# Designing a minibinder against a DUF84 family protein

The target is a DUF84 family protein from Acidobacteriota, possibly a single domain of it.

Target sequence: MARTLRDFLGGYQRGIEVCVAGTLPEELFGVRDAFRRFFHDSLDRPVPVAVVPHEVEMPLRGLAGSDEEAIERARVEARRLEERLPGTYHFYVATEFCTQAVPIAGRTRWFVRGWSAVVGPGGEAWGASGAVQLPAGLSGDESPPSTGLHAPGTRRAGGTIAALTGGLETRRSATALATLHAISTLFYGVLESHPGLPR

Its site combines helices, strands and loops, with hydrophobic side chains lying among charged ones. The binder is an 84-residue miniprotein that meets this surface mainly with its first two helices.

Starting binder: RRFDLIEEARAQAEWLRENYEDLRKYATVEEIIDFLKEILRLYLRNAEYLSPEEIEEIRELFREAFRELFGDDYDFEEFYRELV

The predicted pose of the binder on its target:
């Protein structure tokens, strides 16, 4: 149904306005990358994407301890933005990074990834980046990783993801991927909510 | 009506000044200018209820930030003309 998708997305041809939680430049630009990619590639011409950062009052901005915690933080932040600025933007986005424990071959392994929450037409959706495994030296089998690599405001370019991948993946690219997945899911939710839309 | 657009513009100009050095670690000057262009277009589109004086206030907030951050390398008036 490429024609139906194009018709719906055509409503944004004059520009897409996105409110982004927090002030971290890498995350802001990652969100921008995702919207530019999704809408630009889905339309025949460039669509301007305005991403506007807004601080959200959250006590801490370090790595969440699980997927569930990261998702909940992002969800709350995006909803707070929408509640504070209703109708001002097409989309409201927040991203959070976490460590997640996964049992593999009888041992706990720890992974780092980002989550994005996107609020827009049809409700809200979430998406994740790829996950990078933490080396054994940075985590124990039974305990979460030590601090320093995941603290908010770290001066290491690209954050924890860049540190673990030698710069091949970054906080910006991970945020972009997570947000792209959330946008994609949100769009399918819009189609399900409006059965009268052309197929 | 408008969400306090003057205060929003002031906050965004200040955010840019506070975060420019950090932004330059992750983005080129051209990407930052493009980012700024998209934000200012959004504000100007939503300025239909503003007086000419209020619109000039938004313009001046961004002109001051632009001049401070990009200096002699870029002309704000040319940048602004491209938006309108």

Nothing here is measured experimentally; all structures and binding effects are computational predictions. Each candidate is built on the running best and compared with it. Substitutions always refer to the binder.

## Along the two helices

Is D22F, in helix 1, bad news for binding?

Result: Yes, predicted binding suffers greatly, and the candidate is dropped. Binder Asp22 only grazes target Pro25, yet phenylalanine here leaves no reliably modelled complex. So slight a contact does not explain the loss.

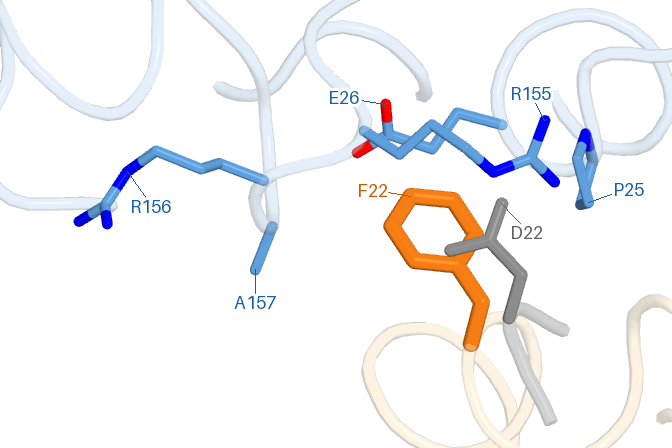
D22F near target Pro25 and Glu26, with the old side chain gray, the new one orange and target residues blue. Dashes in these pictures mark polar contacts in a single prediction; the text follows the consensus of the predictions, so the two can differ.

What does F35V, in helix 2, do to affinity?

Result: It lowers predicted affinity and is not kept. Binder Phe35 rests against target Leu28, Phe29 and Val51, whereas the valine candidate has no dependable placement. A short side chain probably cannot cover this hydrophobic patch.

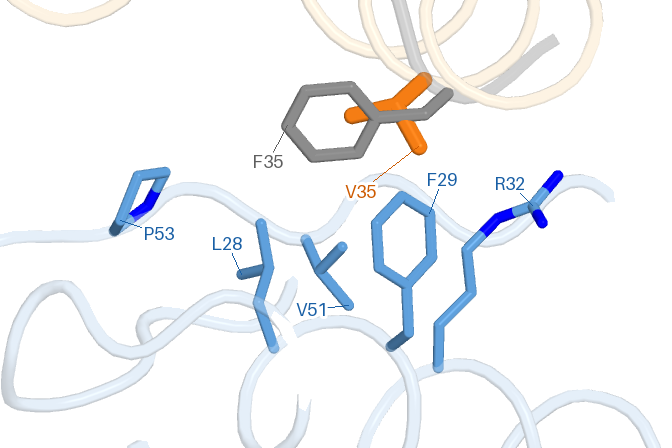
F35V beside target Leu28, Phe29 and Val51.

Does E38D, in helix 2, strengthen or weaken the complex?

Result: It strengthens the modelled complex and becomes the running best. Like Glu38, binder Asp38 forms salt bridges with target Arg32 and Arg36 and packs against Pro48 and Val49. It adds a hydrogen bond to the Val49 backbone, while binder Asn46 gains one to target Glu17. The shorter acid may let the helix sit more snugly.

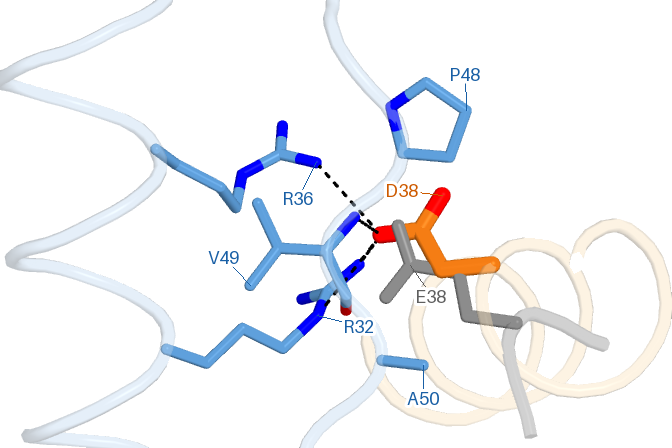
E38D among target Arg32, Arg36, Pro48 and Val49.

Do E31W and D34Q, together in helix 2, make a better, worse or equivalent binder?

Result: A far worse one in the prediction, so both are discarded. Binder Glu31 pairs with target Arg172, and binder Asp34 with target Arg32 and Arg36. Without these acids, no convincing complex emerges. Lost charge pairing is a plausible cause, as is tryptophan's bulk, but the substitutions cannot be judged separately.

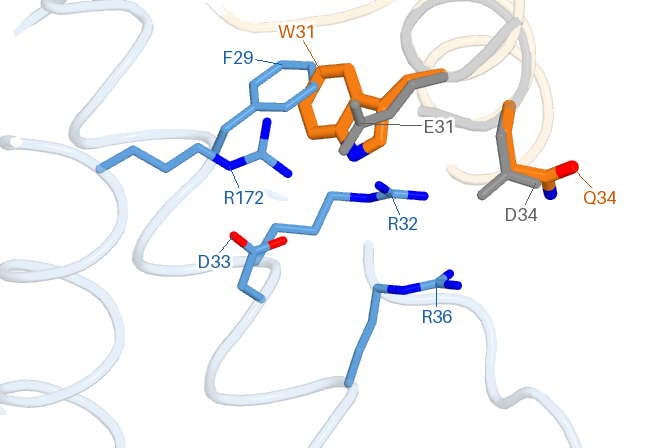
E31W and D34Q, laid onto the earlier design's pose, near target Arg32, Arg36 and Arg172.

## Around the rim

How is binding affected by K25R, in helix 1?

Result: Hardly at all in the model, so Lys25 stays. The binder's lysine brushes target Ala157, while arginine leans on target Arg156. Binder Glu8 also loses its hydrogen bond to target His54. Exchanging one long, positive side chain for another seems to matter little here.

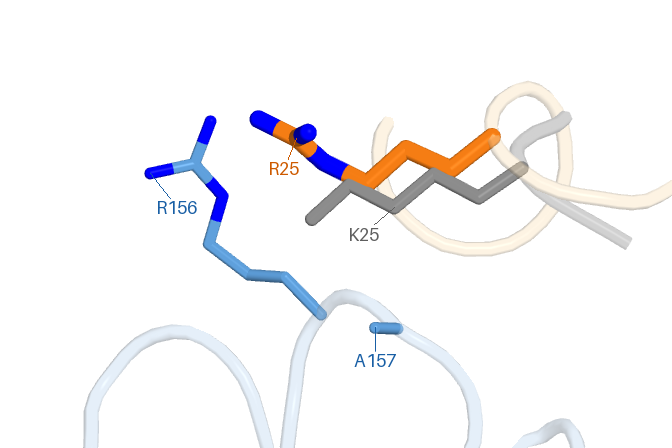
K25R near target Arg156 and Ala157.

Is R45K, in helix 2, likely to gain or lose affinity?

Result: Likely neither; predicted affinity holds, and the running best stands. Binder Arg45 hydrogen-bonds to the backbone of target Arg14, whereas lysine forms a salt bridge with target Glu17. One polar contact appears to make up for the other.

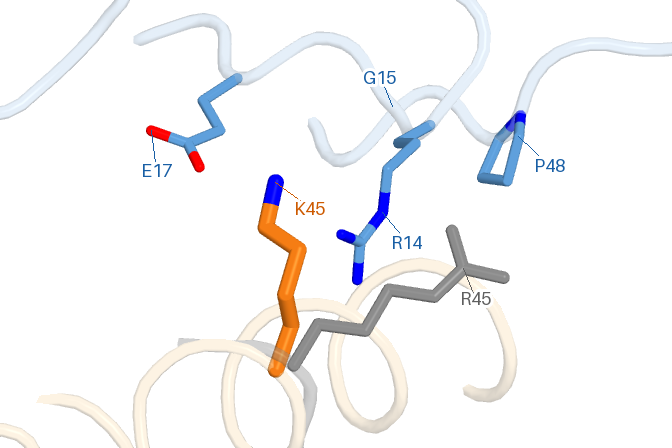
R45K near target Arg14 and Glu17.

Is R1M, at the binder's N-terminus, bad news for binding?

Result: No, the prediction is neutral, and the substitution is set aside. Binder Arg1 pairs with target Glu17 and touches Thr88, hydrogen-bonding to its backbone. Methionine makes no lasting contact. Interactions from a chain end, which is often mobile, may be worth little.

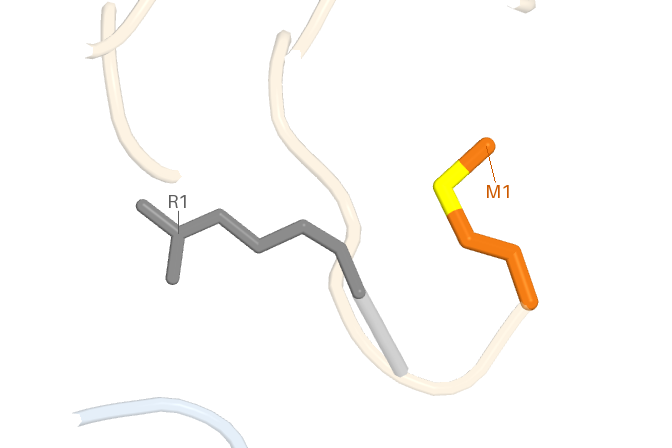
R1M, with the old binder laid onto the new pose and no target residue close enough to draw.

## The target's strands and neighboring helix

What does D38G, in helix 2, do to affinity?

Result: It lowers predicted affinity sharply, so Asp38 remains. Glycine has no side chain to pair with target Arg32 and Arg36 or to fit against Pro48 and Val49, and the binder finds no trustworthy pose. Glycine's flexibility may also weaken the helix.

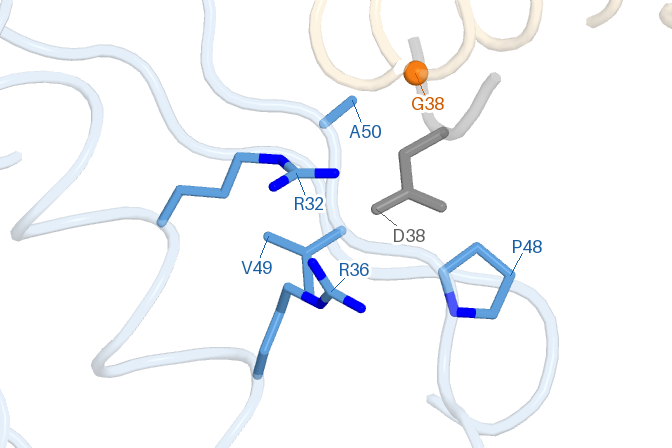
D38G near target Arg32, Arg36 and Val49.

Does D22N, in helix 1, strengthen or weaken the complex?

Result: It weakens the modelled complex and is dropped. Binder Asn22 packs against target Pro25 more fully than aspartate does, so contacts do not explain the decline. Since phenylalanine also fares badly, the negative charge may be what matters.

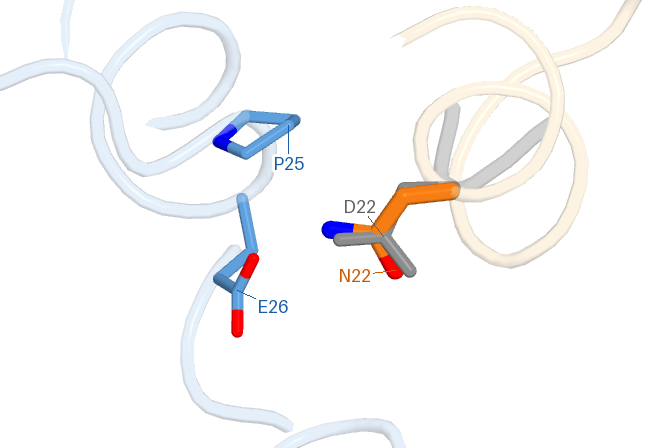
D22N beside target Pro25 and Glu26.

Do L42I and R45L, together in helix 2, make a better, worse or equivalent binder?

Result: An equivalent one by prediction, and neither is retained. Binder Leu42 touches target Gly15 and Ala50; isoleucine also reaches Glu17, Pro48 and Val49. Binder Leu45 packs against target Arg14 and hydrogen-bonds to it through its own backbone, replacing arginine's bond.

Binder Asn46 shifts its hydrogen bond from target Glu17 to the Arg14 backbone, binder Glu48 pairs with Arg14, and binder Glu8 lets go of target His54. A busier interface need not score as a tighter one.

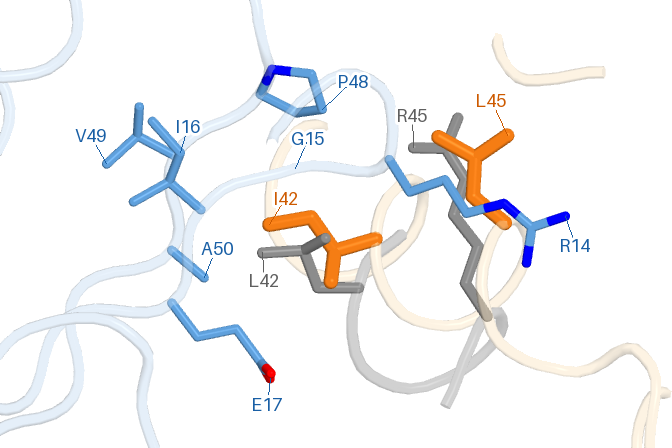
L42I and R45L near target Arg14, Glu17, Pro48 and Ala50.

How is binding affected by R41Q, in helix 2?

Result: Predicted binding barely moves, so Arg41 stays. The binder's arginine only skims target Pro48, and glutamine makes no steady contact. The bond from binder Glu8 to target His54 disappears here too, suggesting that it contributes little.

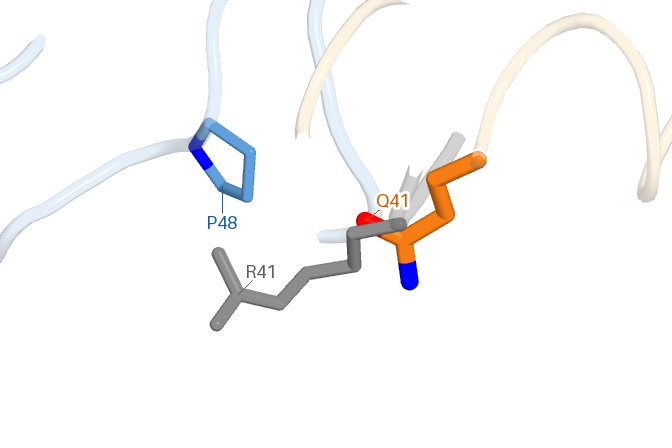
R41Q near target Pro48.

## The region of target Glu17 and Thr88

Is N46K, in helix 2, likely to gain or lose affinity?

Result: It is predicted to gain, and becomes the running best. Binder Asn46 hydrogen-bonds to target Glu17; lysine makes this a salt bridge and also bonds to the backbone of target Thr88. Its charge and reach apparently outweigh a new, potentially repulsive approach between binder Arg45 and target Arg14.

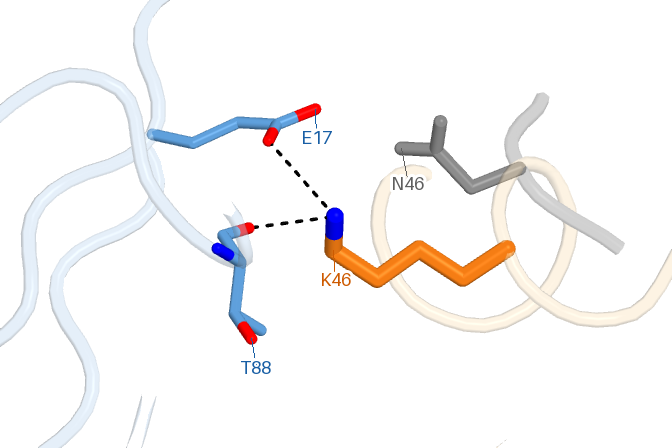
N46K beside target Glu17 and Thr88.

Is R1S, at the N-terminus, bad news for binding?

Result: No, the predicted effect is negligible, and Arg1 stays. With binder Lys46 now engaging target Glu17 and Thr88, neither arginine nor serine at position 1 holds onto the target, so there is little to lose.

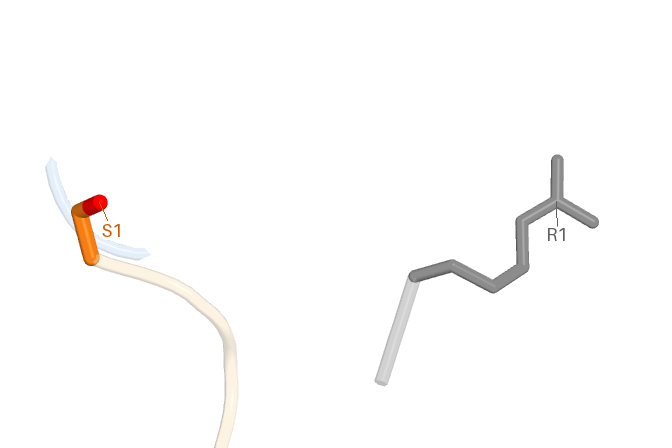
R1S, with the old binder laid onto the new pose and no target residue near enough to draw.

## The surface around target Phe29

What does L23F, in helix 1, do to affinity?

Result: It lowers predicted affinity and is dropped. Both leucine and phenylalanine contact target Pro25 and Phe29. Binder Ala27 now packs against Phe29, but binder Trp15 and Asn19 lose their hold on Pro25. The larger ring may push part of the helix away.

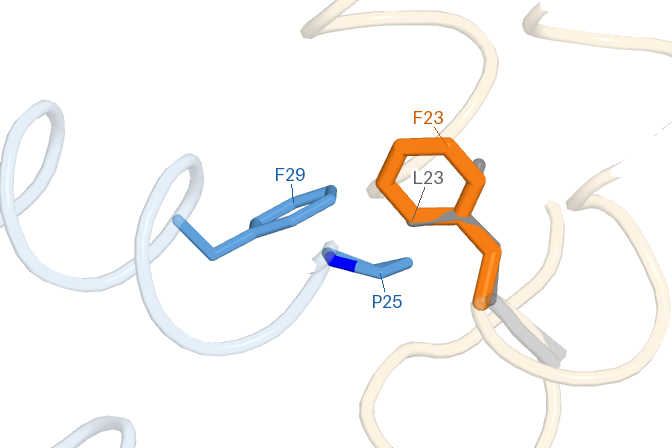
L23F against target Pro25 and Phe29.

Do Y26I, in helix 1, and A27E, in the following loop, strengthen or weaken the complex?

Result: Together they greatly strengthen the modelled complex, giving a new running best. Binder Tyr26 hydrogen-bonds to target Glu26 and packs against it and Ala157. Isoleucine instead rests on Pro25 and Glu26, with its backbone hydrogen-bonded to target Arg172. Where binder Ala27 just grazes target Phe29 and Arg172, glutamate lies against the ring and pairs with the arginine.

Binder Glu31 switches from target Arg172 to Arg32 and Arg36, while binder Asp34 releases Arg36. Closer packing and rearranged charge pairs may both help, but neither substitution can take the credit alone.

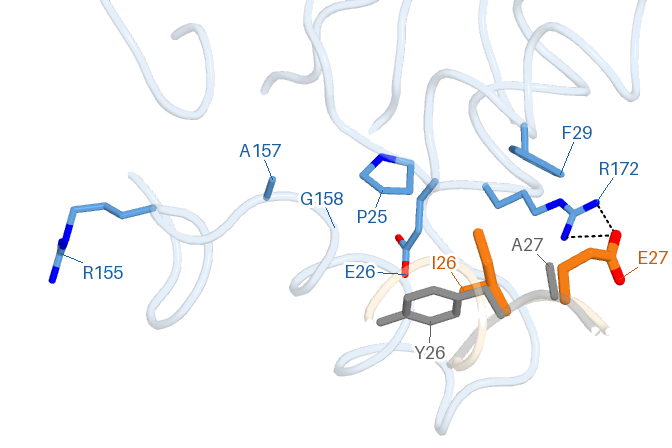
Y26I and A27E near target Pro25, Glu26, Phe29 and Arg172.

Do D34Y and F35D, together in helix 2, make a better, worse or equivalent binder?

Result: A worse one by prediction, so both are discarded. Binder Asp34 now only brushes target Arg32, and tyrosine instead packs against Arg36. Replacing binder Phe35 with aspartate keeps contact with target Phe29 and makes a salt bridge to Arg32, but gives up Leu28 and Val51. Binder Asp38 also loses its Arg32 pairing. Poorer hydrophobic coverage would fit the F35V result, though the tyrosine may share responsibility.

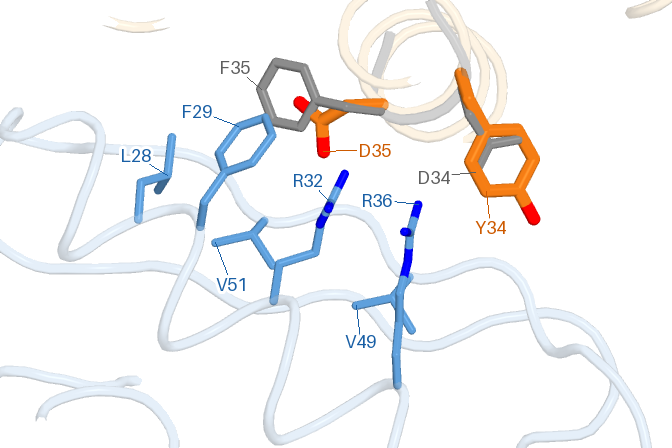
D34Y and F35D near target Leu28, Phe29, Arg32, Arg36 and Val51.

## What the target wants from a binder

The best design carries Y26I, A27E, E38D and N46K. It has a confidently modelled interface and far better predicted binding than the starting design.

Final binder: RRFDLIEEARAQAEWLRENYEDLRKIETVEEIIDFLKDILRLYLRKAEYLSPEEIEEIRELFREAFRELFGDDYDFEEFYRELV

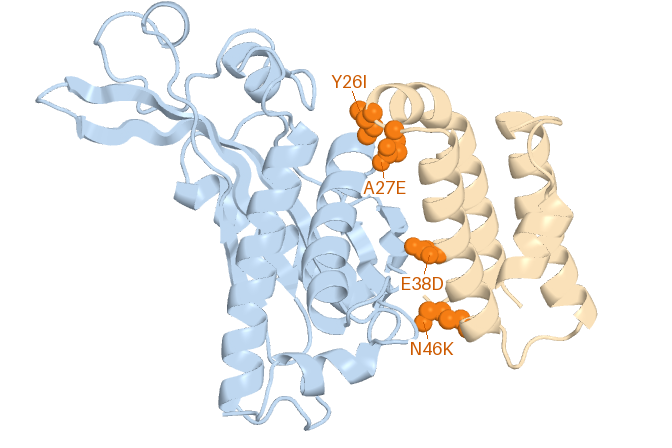
The final complex, with the target pale blue, the binder pale orange and side chains that differ from the start as orange spheres.

The predictions favor hydrophobic coverage of target Pro25, Leu28, Phe29 and Val51. Binder Phe35 and Leu23 provide it, along with Ile26, tested only together with Glu27, and Trp15, which is never varied.

Around that patch, they favor complementary charges: binder Glu27 facing target Arg172, binder Glu31 and the short Asp38 facing the Arg32 and Arg36 region, and binder Lys46 reaching target Glu17 and Thr88. Binder Asp22 is also preferred, although its contacts do not show why. Binder positions 1, 25, 41, 42 and 45 tolerate the substitutions tried.

The predictions argue against shrinking binder Phe35, enlarging Leu23, replacing Asp22 or Asp38 with neutral residues, or removing the acids at 31 and 34 together.